Researcher: The target is a type II toxin-antitoxin system death-on-curing family toxin from Marinihelvus fidelis.

Target sequence: MRNRAVFYWLDKPEILAQQRLLIDIYGGAHGVLNEGALDSTLARPVNLNAYEGVDDPCRLAACYGYGFAKNHCFVDGNKRVALVTMDVFLGLHDLDLCASEPEAVAIILALCTDDLNEDELARWLRLNTRPLD

Starting antibody Fv, numbered sequentially along each chain: VH: QVQLVQSGAEVKKPGSSVKVSCKASGYTFTSYQMNWVRQAPGQGLEWMGWIWLKYGLTYYNPKFKGRVTITADKSTSTAYMELSSLRSEDTAVYYCARLSIIRDKNYWGQGTTVTVSS VL: DIVMTQSPDSLAVSLGERATINCRSSQSLLGLSGIDFLEWYQQKPGQPPKLLIYKASNRASGVPDRFSGSGSGTDFTLTISSLQAEDVAVYYCFHQNLFMATFGGGTKVEIK

This is the structural model for those sequences.
């Protein structure tokens, strides 16, 4: 019998705390712009796992990253939340995003300009992720 | 192989500051949060806060907010905890720790005794 | 904020007998994944804490089988099925999430 992989799913209080911390460092306005978008962004990776059987942490991280980069959940800091959230999710699953910050920012910008899609983001994560010790 | 080695014991006067160091080895320092925990003589463990250097994020226990500053130096793989406006109640052993939420990979420094007395 | 309350504050148990320590949290520690984010630590005098149990019931590597964790949500138990001399220590429950962490008040276990 095959046991289903168990994932740490990120919930709203944790993401709100993350956005607040990032704004405190980099500037901008605190707060949620679109509560519905935030809820759907947090639910979609869970639904990919539950209903489509996605068990690849990089694919699930890409789902978070794409959603935060594109769905305008927050007043400010959406791109930084996208990047940090992917790395947090990967780290909780013993993976380290090891790309340089400039390269990672460029990838997030490519999502925002539709020069990169979600599946391409997942592939980039697989190529730029190593096991945490 | 993971090691956290802390600076030596300190004796301080009330009103001064102390800065404790924690040198990490055996892992990619910037990829993990570093936590600080203290324990006054005969008392329980008390979490102070963490730093995640990769993203410049810090979080502090509100009890210590305004008096504690947690920093790190990527080039030396060293985390620091600075506690200001010291009081006798700050006499404690201070620990750095790399903690995991869902795994058993938790690592602790040996502790640094800070004594605050006149 | 989450408050962790341990009971008893101290416990004296005869060698080979069962020791039971309780931890209650002010809020559920059960995450969306069905995991309880509760750990148990052992601390002997002059030493840093040592992880015994994580995710409420998983023994850490190298921890003897006599240590077990149980419970879910807000109520958790650490059981030492047959107390040994080397088990004299203070035991702490511990919770963390991505942004904060908190310890219970501790339970001192002694040989009766």
């Amino acid at each position: 019998m095959r046991n289903r992989a168990v994932f740490y799913w990120l919930d709203k209080p944790e993401i709100l705390a993350q956005q607040r911390l990032l704004i405190d460092i980099y500037g901008g306005a605190h707060g949620v712009l679109n509560e519905g978008a935030l809820d759907s962004t947090l639910a979609r990776p869970v639904n990919l796992n539950a209903y489509e059987g996605v068990d690849d942490p990089c694919r699930l991280a890409a789902c978070y990253g794409y959603g935060f980069a594109k769905n305008h959940c927050f007043v400010d800091g959406n791109k930084r939340v996208a990047l940090v959230t992917m790395d947090v999710f990967l780290g909780l699953h013993d993976l380290d995003l090891c790309a340089s910050e400039p390269e990672a920012v460029a990838i997030i910008l490519a999502l925002c300009t539709d020069d990169l899609n979600e599946d391409e983001l997942a592939r980039w994560l697989r190529l730029n992720t190593r096991p945490l010790d | 192989q993971v090691q956290l080695v802390q600076s030596g014991a300190e004796v301080k006067k009330p009103g001064s500051s102390v800065k404790v160091s924690c040198k990490a080895s055996g892992y990619t320092f910037t990829s993990y949060q570093m936590n600080w925990v203290r324990q006054a003589p005969g008392q329980g463990l008390e979490w102070m806060g963490w730093i995640w250097l990769k993203y410049g994020l810090t979080y502090y226990n509100p009890k210590f907010k305004g008096r504690v500053t947690i920093t790190a130096d990527k080039s030396t793989s060293t985390a620091y905890m600075e506690l200001s406006s010291l009081r006798s109640e700050d006499t404690a052993v201070y620990y750095c720790a790399r903690l995991s939420i869902i795994r058993d990979k938790n690592y602790w420094g040996q502790g640094t005794t800070v004594t605050v007395s006149s | 904020d989450i408050v962790m309350t341990q009971s008893p504050d101290s416990l004296a148990v005869s060698l080979g007998e069962r020791a039971t320590i309780n931890c209650r949290s002010s809020q559920s520690l059960l995450g969306l994944s069905g995991i309880d984010f509760l750990e148990w630590y052992q601390q002997k005098p002059g030493q840093p804490p040592k992880l015994l149990i994580y995710k409420a019931s998983n023994r850490a590597s190298g921890v003897p089988d006599r240590f077990s964790g149980s419970g879910s949500g807000t109520d958790f138990t650490l059981t030492i099925s047959s107390l040994q001399a080397e088990d004299v220590a203070v035991y702490y429950c511990f919770h963390q999430n991505l942004f904060m962490a908190t310890f219970g008040g501790g339970t001192k276990v002694e040989i009766k």

Modeller: All structures and binding effects here come from computation, not measurement.

Researcher: The first mutant pairs heavy T30V with light F99M. Heavy Thr30 has no steady target contact, while light Phe99, in CDR-L3, rests against the target's Glu14 and Ala17. What happens?

Modeller: The pair is predicted to boost binding and becomes the running best. Heavy Val30 makes no steady contact either, and light Met99 touches the same two residues. Flexible methionine may fit this helix more easily, but neither mutation can be credited alone.

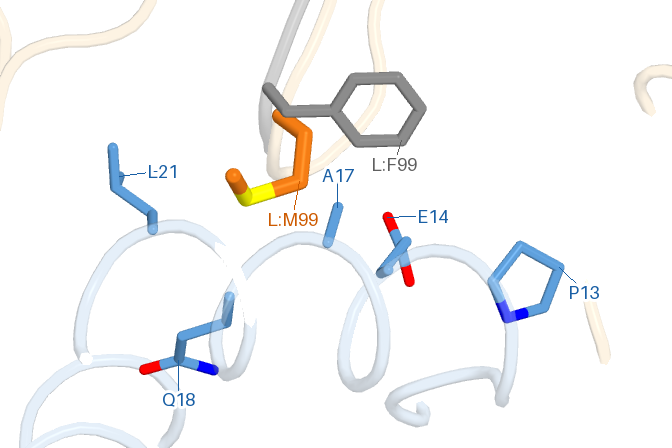
Light F99M near target Glu14 and Ala17, with the old side chain gray, the new one orange and target residues blue. These views use one predicted model apiece and draw its polar contacts as dashes; only those that persist from model to model count as bonds in the text.

Researcher: What about light M99T, replacing that methionine against target Glu14 and Ala17?

Modeller: It is predicted to be neutral, so methionine stays. Threonine keeps only the Ala17 contact, suggesting that a long side chain is optional here.

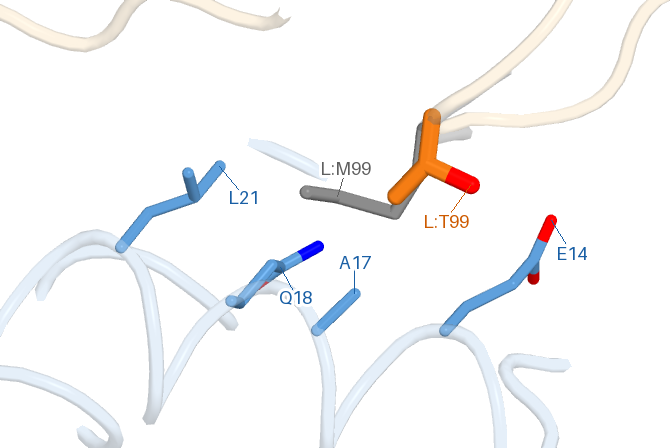
Light M99T with target Glu14, Ala17, Gln18 and Leu21.

Researcher: Heavy Leu57, in CDR-H2, lies against target Leu22. How does L57Q fare?

Modeller: The prediction is essentially unchanged, and leucine is retained. Glutamine hydrogen-bonds to target Gln18 and leans on Leu21, perhaps trading one useful interaction for another.

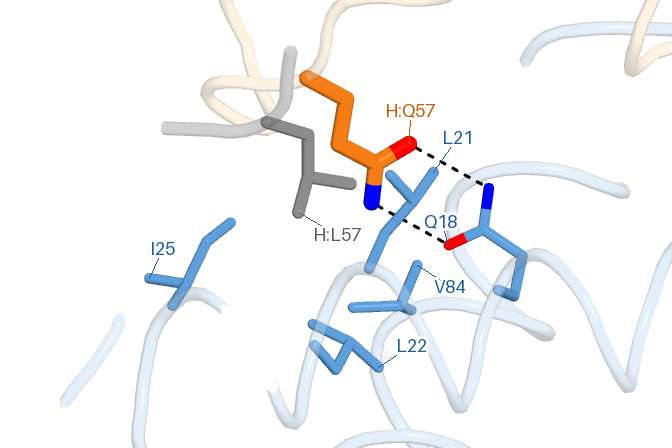
Heavy L57Q with target Gln18, Leu21 and Leu22.

Researcher: Next door, heavy Gly56 only grazes target Ile25. And G56D?

Modeller: That is predicted to be neutral too, and is not kept. Aspartate also just brushes Ile25, so its charge probably has little to interact with.

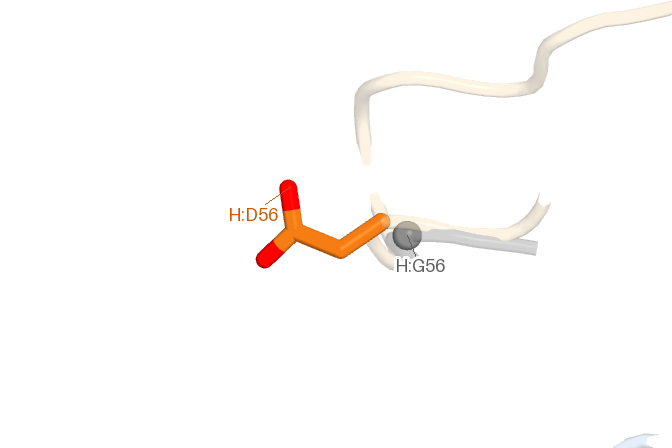
Heavy G56D, with no target residue near enough to be drawn.

Researcher: Light Leu98 touches target Glu14 and Val88, with backbone hydrogen bonds to Tyr8 and Glu14. What does L98V do?

Modeller: It comes out ahead in the prediction and joins the running best. Valine keeps the backbone bond to Glu14 and nestles among target Tyr8, Leu10, Glu14, Val88 and Leu92. A compact branched side chain may suit this largely hydrophobic patch, though leucine reaches the same residues in the starting design, so contacts alone don't settle it.

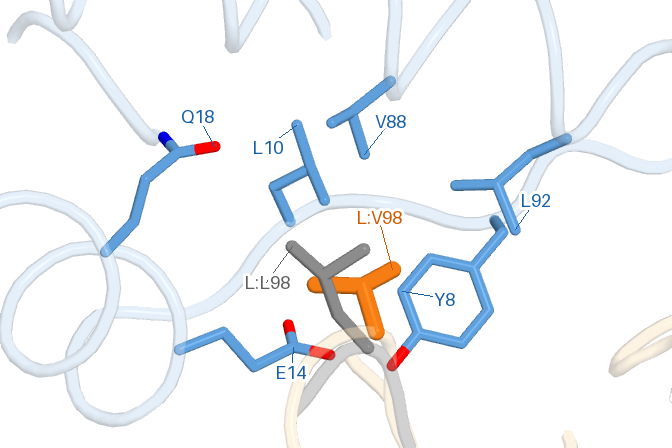
Light L98V among target Tyr8, Leu10, Glu14, Val88 and Leu92.

Researcher: In CDR-L1, light Phe37 sits against target Tyr8. Does F37Y make a difference?

Modeller: The mutation is predicted to be beneficial and is carried forward. Tyrosine still meets Tyr8, while light Val98 loses its contact there. The added hydroxyl shows no hydrogen bond to the target, leaving the gain unexplained.

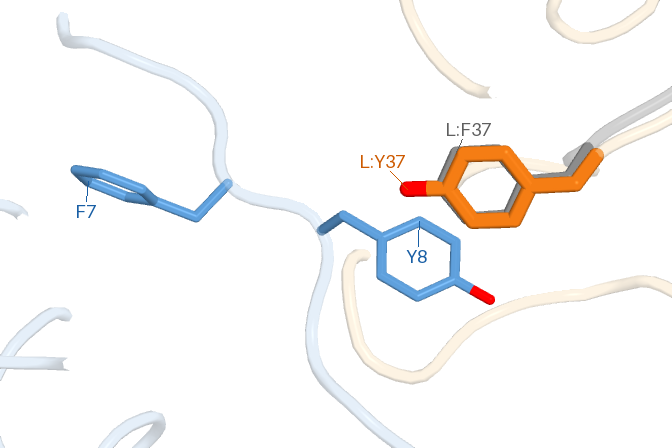
Light F37Y beside target Phe7 and Tyr8.

Researcher: Heavy Leu57 now touches both target Leu21 and Leu22. What about L57K?

Modeller: It is predicted to diminish binding sharply, so leucine remains. Lysine bonds to target Gln18 and touches Leu21, just as glutamine does, which suggests that the cost lies in bringing a positive charge beside these leucines. Heavy Trp52, Tyr55 and Tyr59 also each lose a contact.

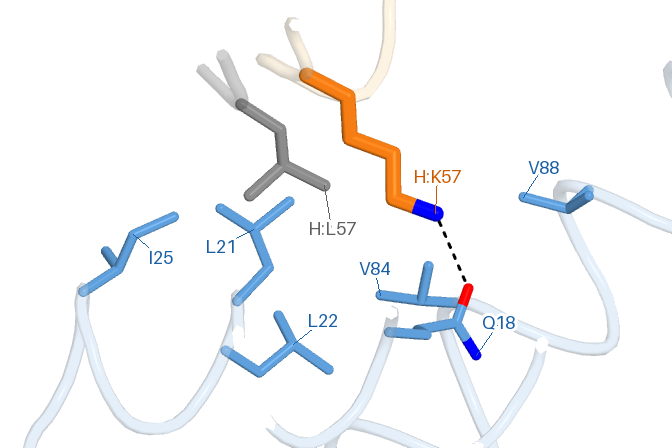
Heavy L57K with target Gln18, Leu21 and Leu22.

Researcher: Heavy Tyr32, in CDR-H1, contacts target Leu132 and hydrogen-bonds to Asp133. How does Y32N compare?

Modeller: This mutant comes out behind in the prediction and is dropped. Asparagine still touches Leu132 but lacks the Asp133 bond, probably because it is too short to serve both.

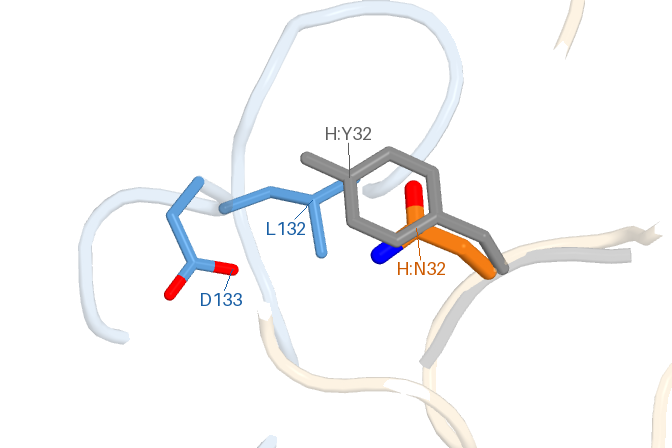
Heavy Y32N beside target Leu132 and Asp133.

Researcher: Now take heavy Y55S with heavy R98I. Tyr55 covers target Leu83, Val84 and Asp87 and hydrogen-bonds to Asp87, while Arg98 forms a salt bridge with target Asp133.

Modeller: Together they are predicted to be deleterious, and neither is kept. Both new residues lack steady target contacts. Losing the ring's packing, the charge pair or both could be responsible.

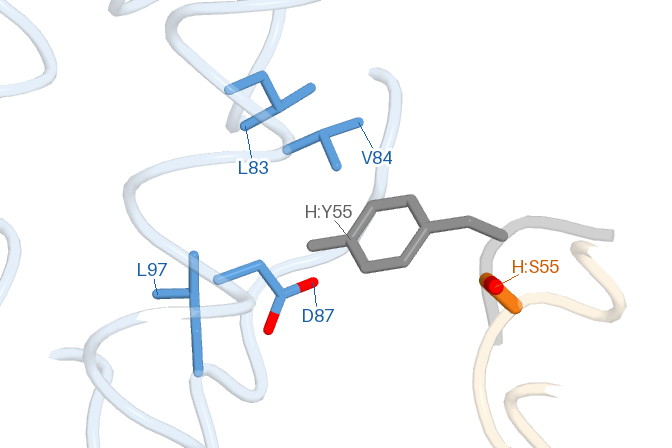
Heavy Y55S with target Leu83, Val84 and Asp87.

Researcher: What if heavy L57T accompanies light Y37F? The leucine lies on target Leu21 and Leu22, and the tyrosine on target Tyr8.

Modeller: That mutant falls far behind in the prediction, leaving the running best intact. Heavy Thr57 merely skims target Ile25, and light Phe37 still touches Tyr8. Reversing the earlier gain at light 37 probably costs something, and threonine's failure to reach the leucines may add to it.

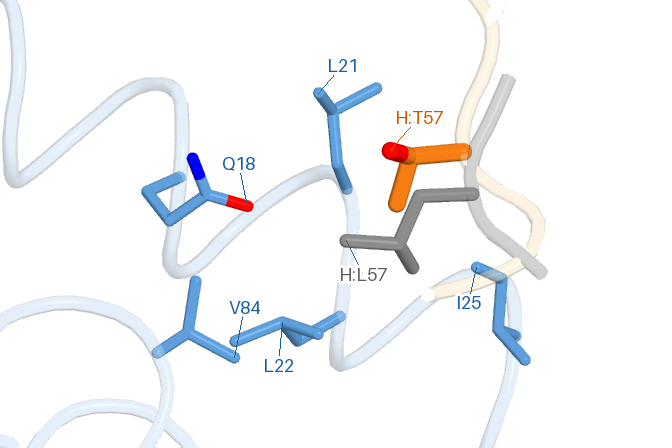
Heavy L57T with target Leu21, Leu22 and Ile25.

Researcher: Heavy Ser31 hydrogen-bonds to target Asp96. What is the effect of S31Y?

Modeller: It is predicted to diminish binding, so serine stays. Tyrosine bonds to target Asp96 and Arg130 and presses on Asp96 and Leu132. However, heavy Tyr32 loses Leu132, and heavy Trp52 and Tyr55 lose contacts too, so the ring may be displacing its neighbours.

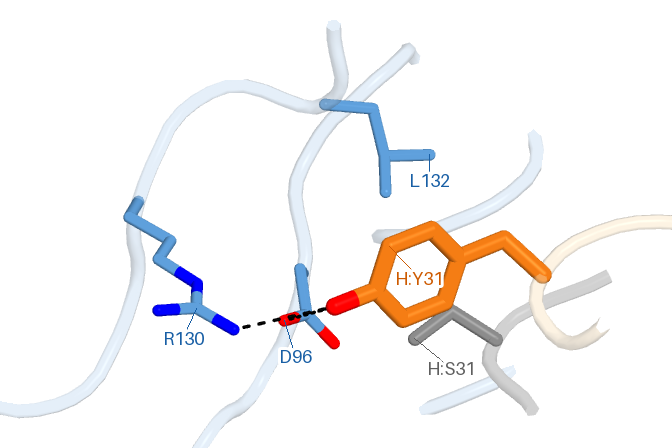
Heavy S31Y with target Asp96, Arg130 and Leu132.

Researcher: Consider heavy T58V plus light L32R. Heavy Thr58 hardly reaches target Leu21, and light Leu32 rests on target Trp9 and Asp11.

Modeller: The combination is predicted to be neutral and is not adopted. Heavy Val58 stays peripheral. Light Arg32 keeps leucine's contacts, adding target Leu42, a hydrogen bond to the Leu10 backbone and a salt bridge with Asp11. The cost of stripping water from charged groups may offset these additions.

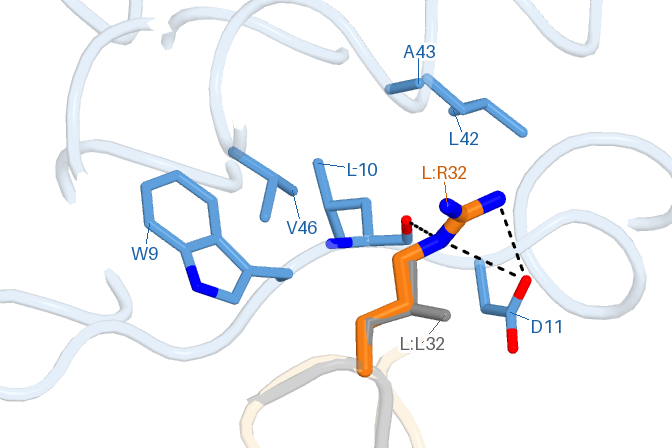
Light L32R with target Trp9, Leu10, Asp11 and Leu42.

Researcher: How about heavy Y55N with light Y37H? The first tyrosine engages target Leu83, Val84 and Asp87, the second target Tyr8.

Modeller: The prediction puts this pair behind, and both tyrosines remain. Light His37 still meets Tyr8, whereas heavy Asn55 has no steady contact. That echoes serine at heavy 55, though neither appears without a second mutation.

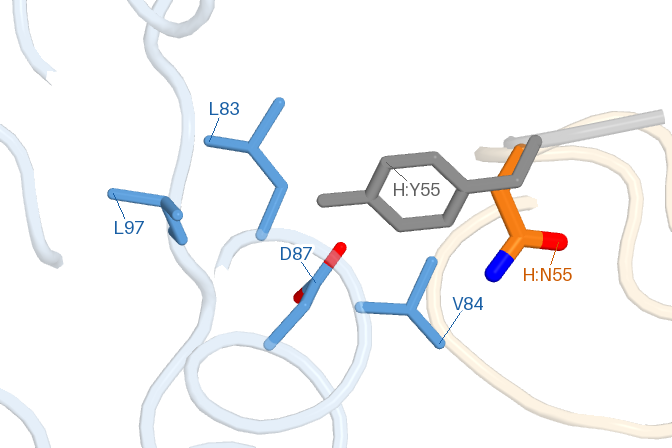
Heavy Y55N with target Leu83, Val84 and Asp87.

Researcher: And light Y37I alone, replacing the ring against target Tyr8?

Modeller: It comes out level in the prediction, so tyrosine is retained. Isoleucine maintains the Tyr8 contact, and light Ser33 gains a hydrogen bond to the backbone of target Phe7. Apparently neither ring nor hydroxyl is essential.

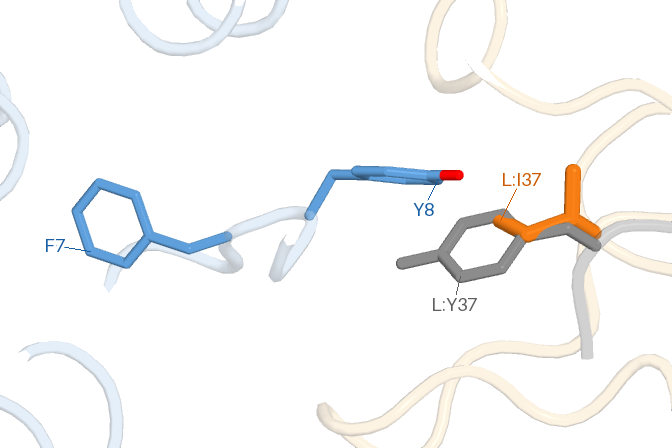
Light Y37I beside target Phe7 and Tyr8.

Researcher: What does heavy Y55L do, given that tyrosine's packing on target Leu83, Val84 and Asp87 and its bond to Asp87?

Modeller: It is predicted to be neutral, and the running best stands. Leucine touches only Asp87, while contacts shift around heavy CDR-H1. The tyrosine's hydrogen bond seems dispensable, and hydrophobic bulk may be enough.

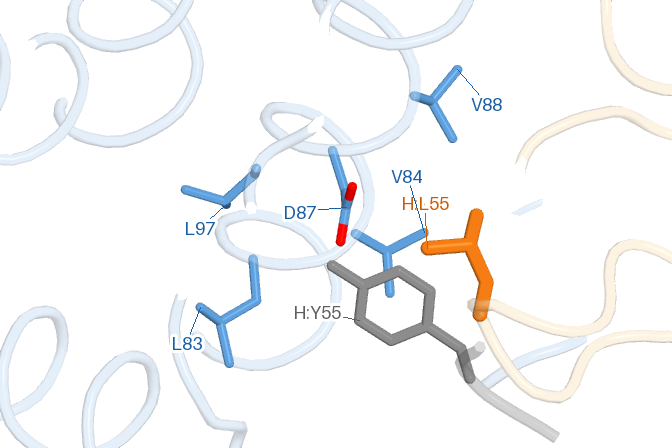
Heavy Y55L with target Leu83, Val84 and Asp87.

Researcher: Which design is best overall?

Modeller: The one carrying heavy T30V and light F37Y, L98V and F99M. It comes out far ahead of the start in the prediction, with a confidently modelled interface.

Final sequence: VH: QVQLVQSGAEVKKPGSSVKVSCKASGYTFVSYQMNWVRQAPGQGLEWMGWIWLKYGLTYYNPKFKGRVTITADKSTSTAYMELSSLRSEDTAVYYCARLSIIRDKNYWGQGTTVTVSS VL: DIVMTQSPDSLAVSLGERATINCRSSQSLLGLSGIDYLEWYQQKPGQPPKLLIYKASNRASGVPDRFSGSGSGTDFTLTISSLQAEDVAVYYCFHQNVMMATFGGGTKVEIK

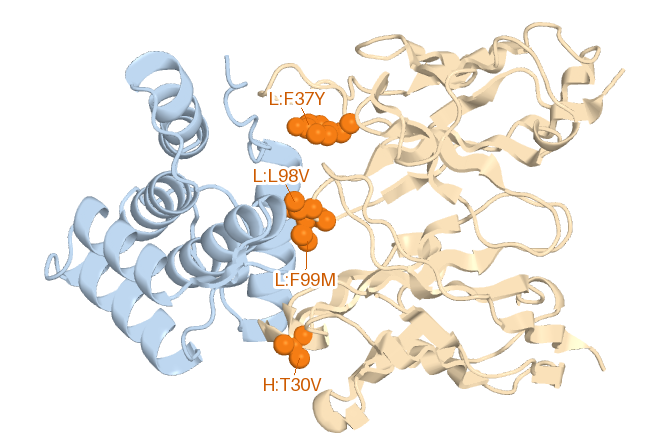
The final complex, with the target pale blue, the binder pale orange and side chains that differ from the start as orange spheres.

Researcher: What does this target want from a binder?

Modeller: The predictions favor compact valine at light 98, against target Leu10, Val88 and Leu92, and tyrosine or isoleucine at light 37, against Tyr8. Light 99 accepts methionine or threonine. Along the target's helices, they favor leucine or uncharged glutamine at heavy 57, and tyrosine or leucine at heavy 55.

The acidic edge is met by small heavy Ser31 at target Asp96 and long heavy Tyr32 at Asp133. Salt bridges run from heavy Lys54 to target Asp87 and Asp96, heavy Arg98 to Asp133 and heavy Arg103 to Asp94, though their individual worth is unknown.

The predictions argue against lysine at heavy 57, tyrosine at heavy 31, asparagine at heavy 32 and phenylalanine at light 37. Less certainly, they discourage short polar residues at heavy 55 and 57. Extra contacts alone do not reliably improve predicted binding.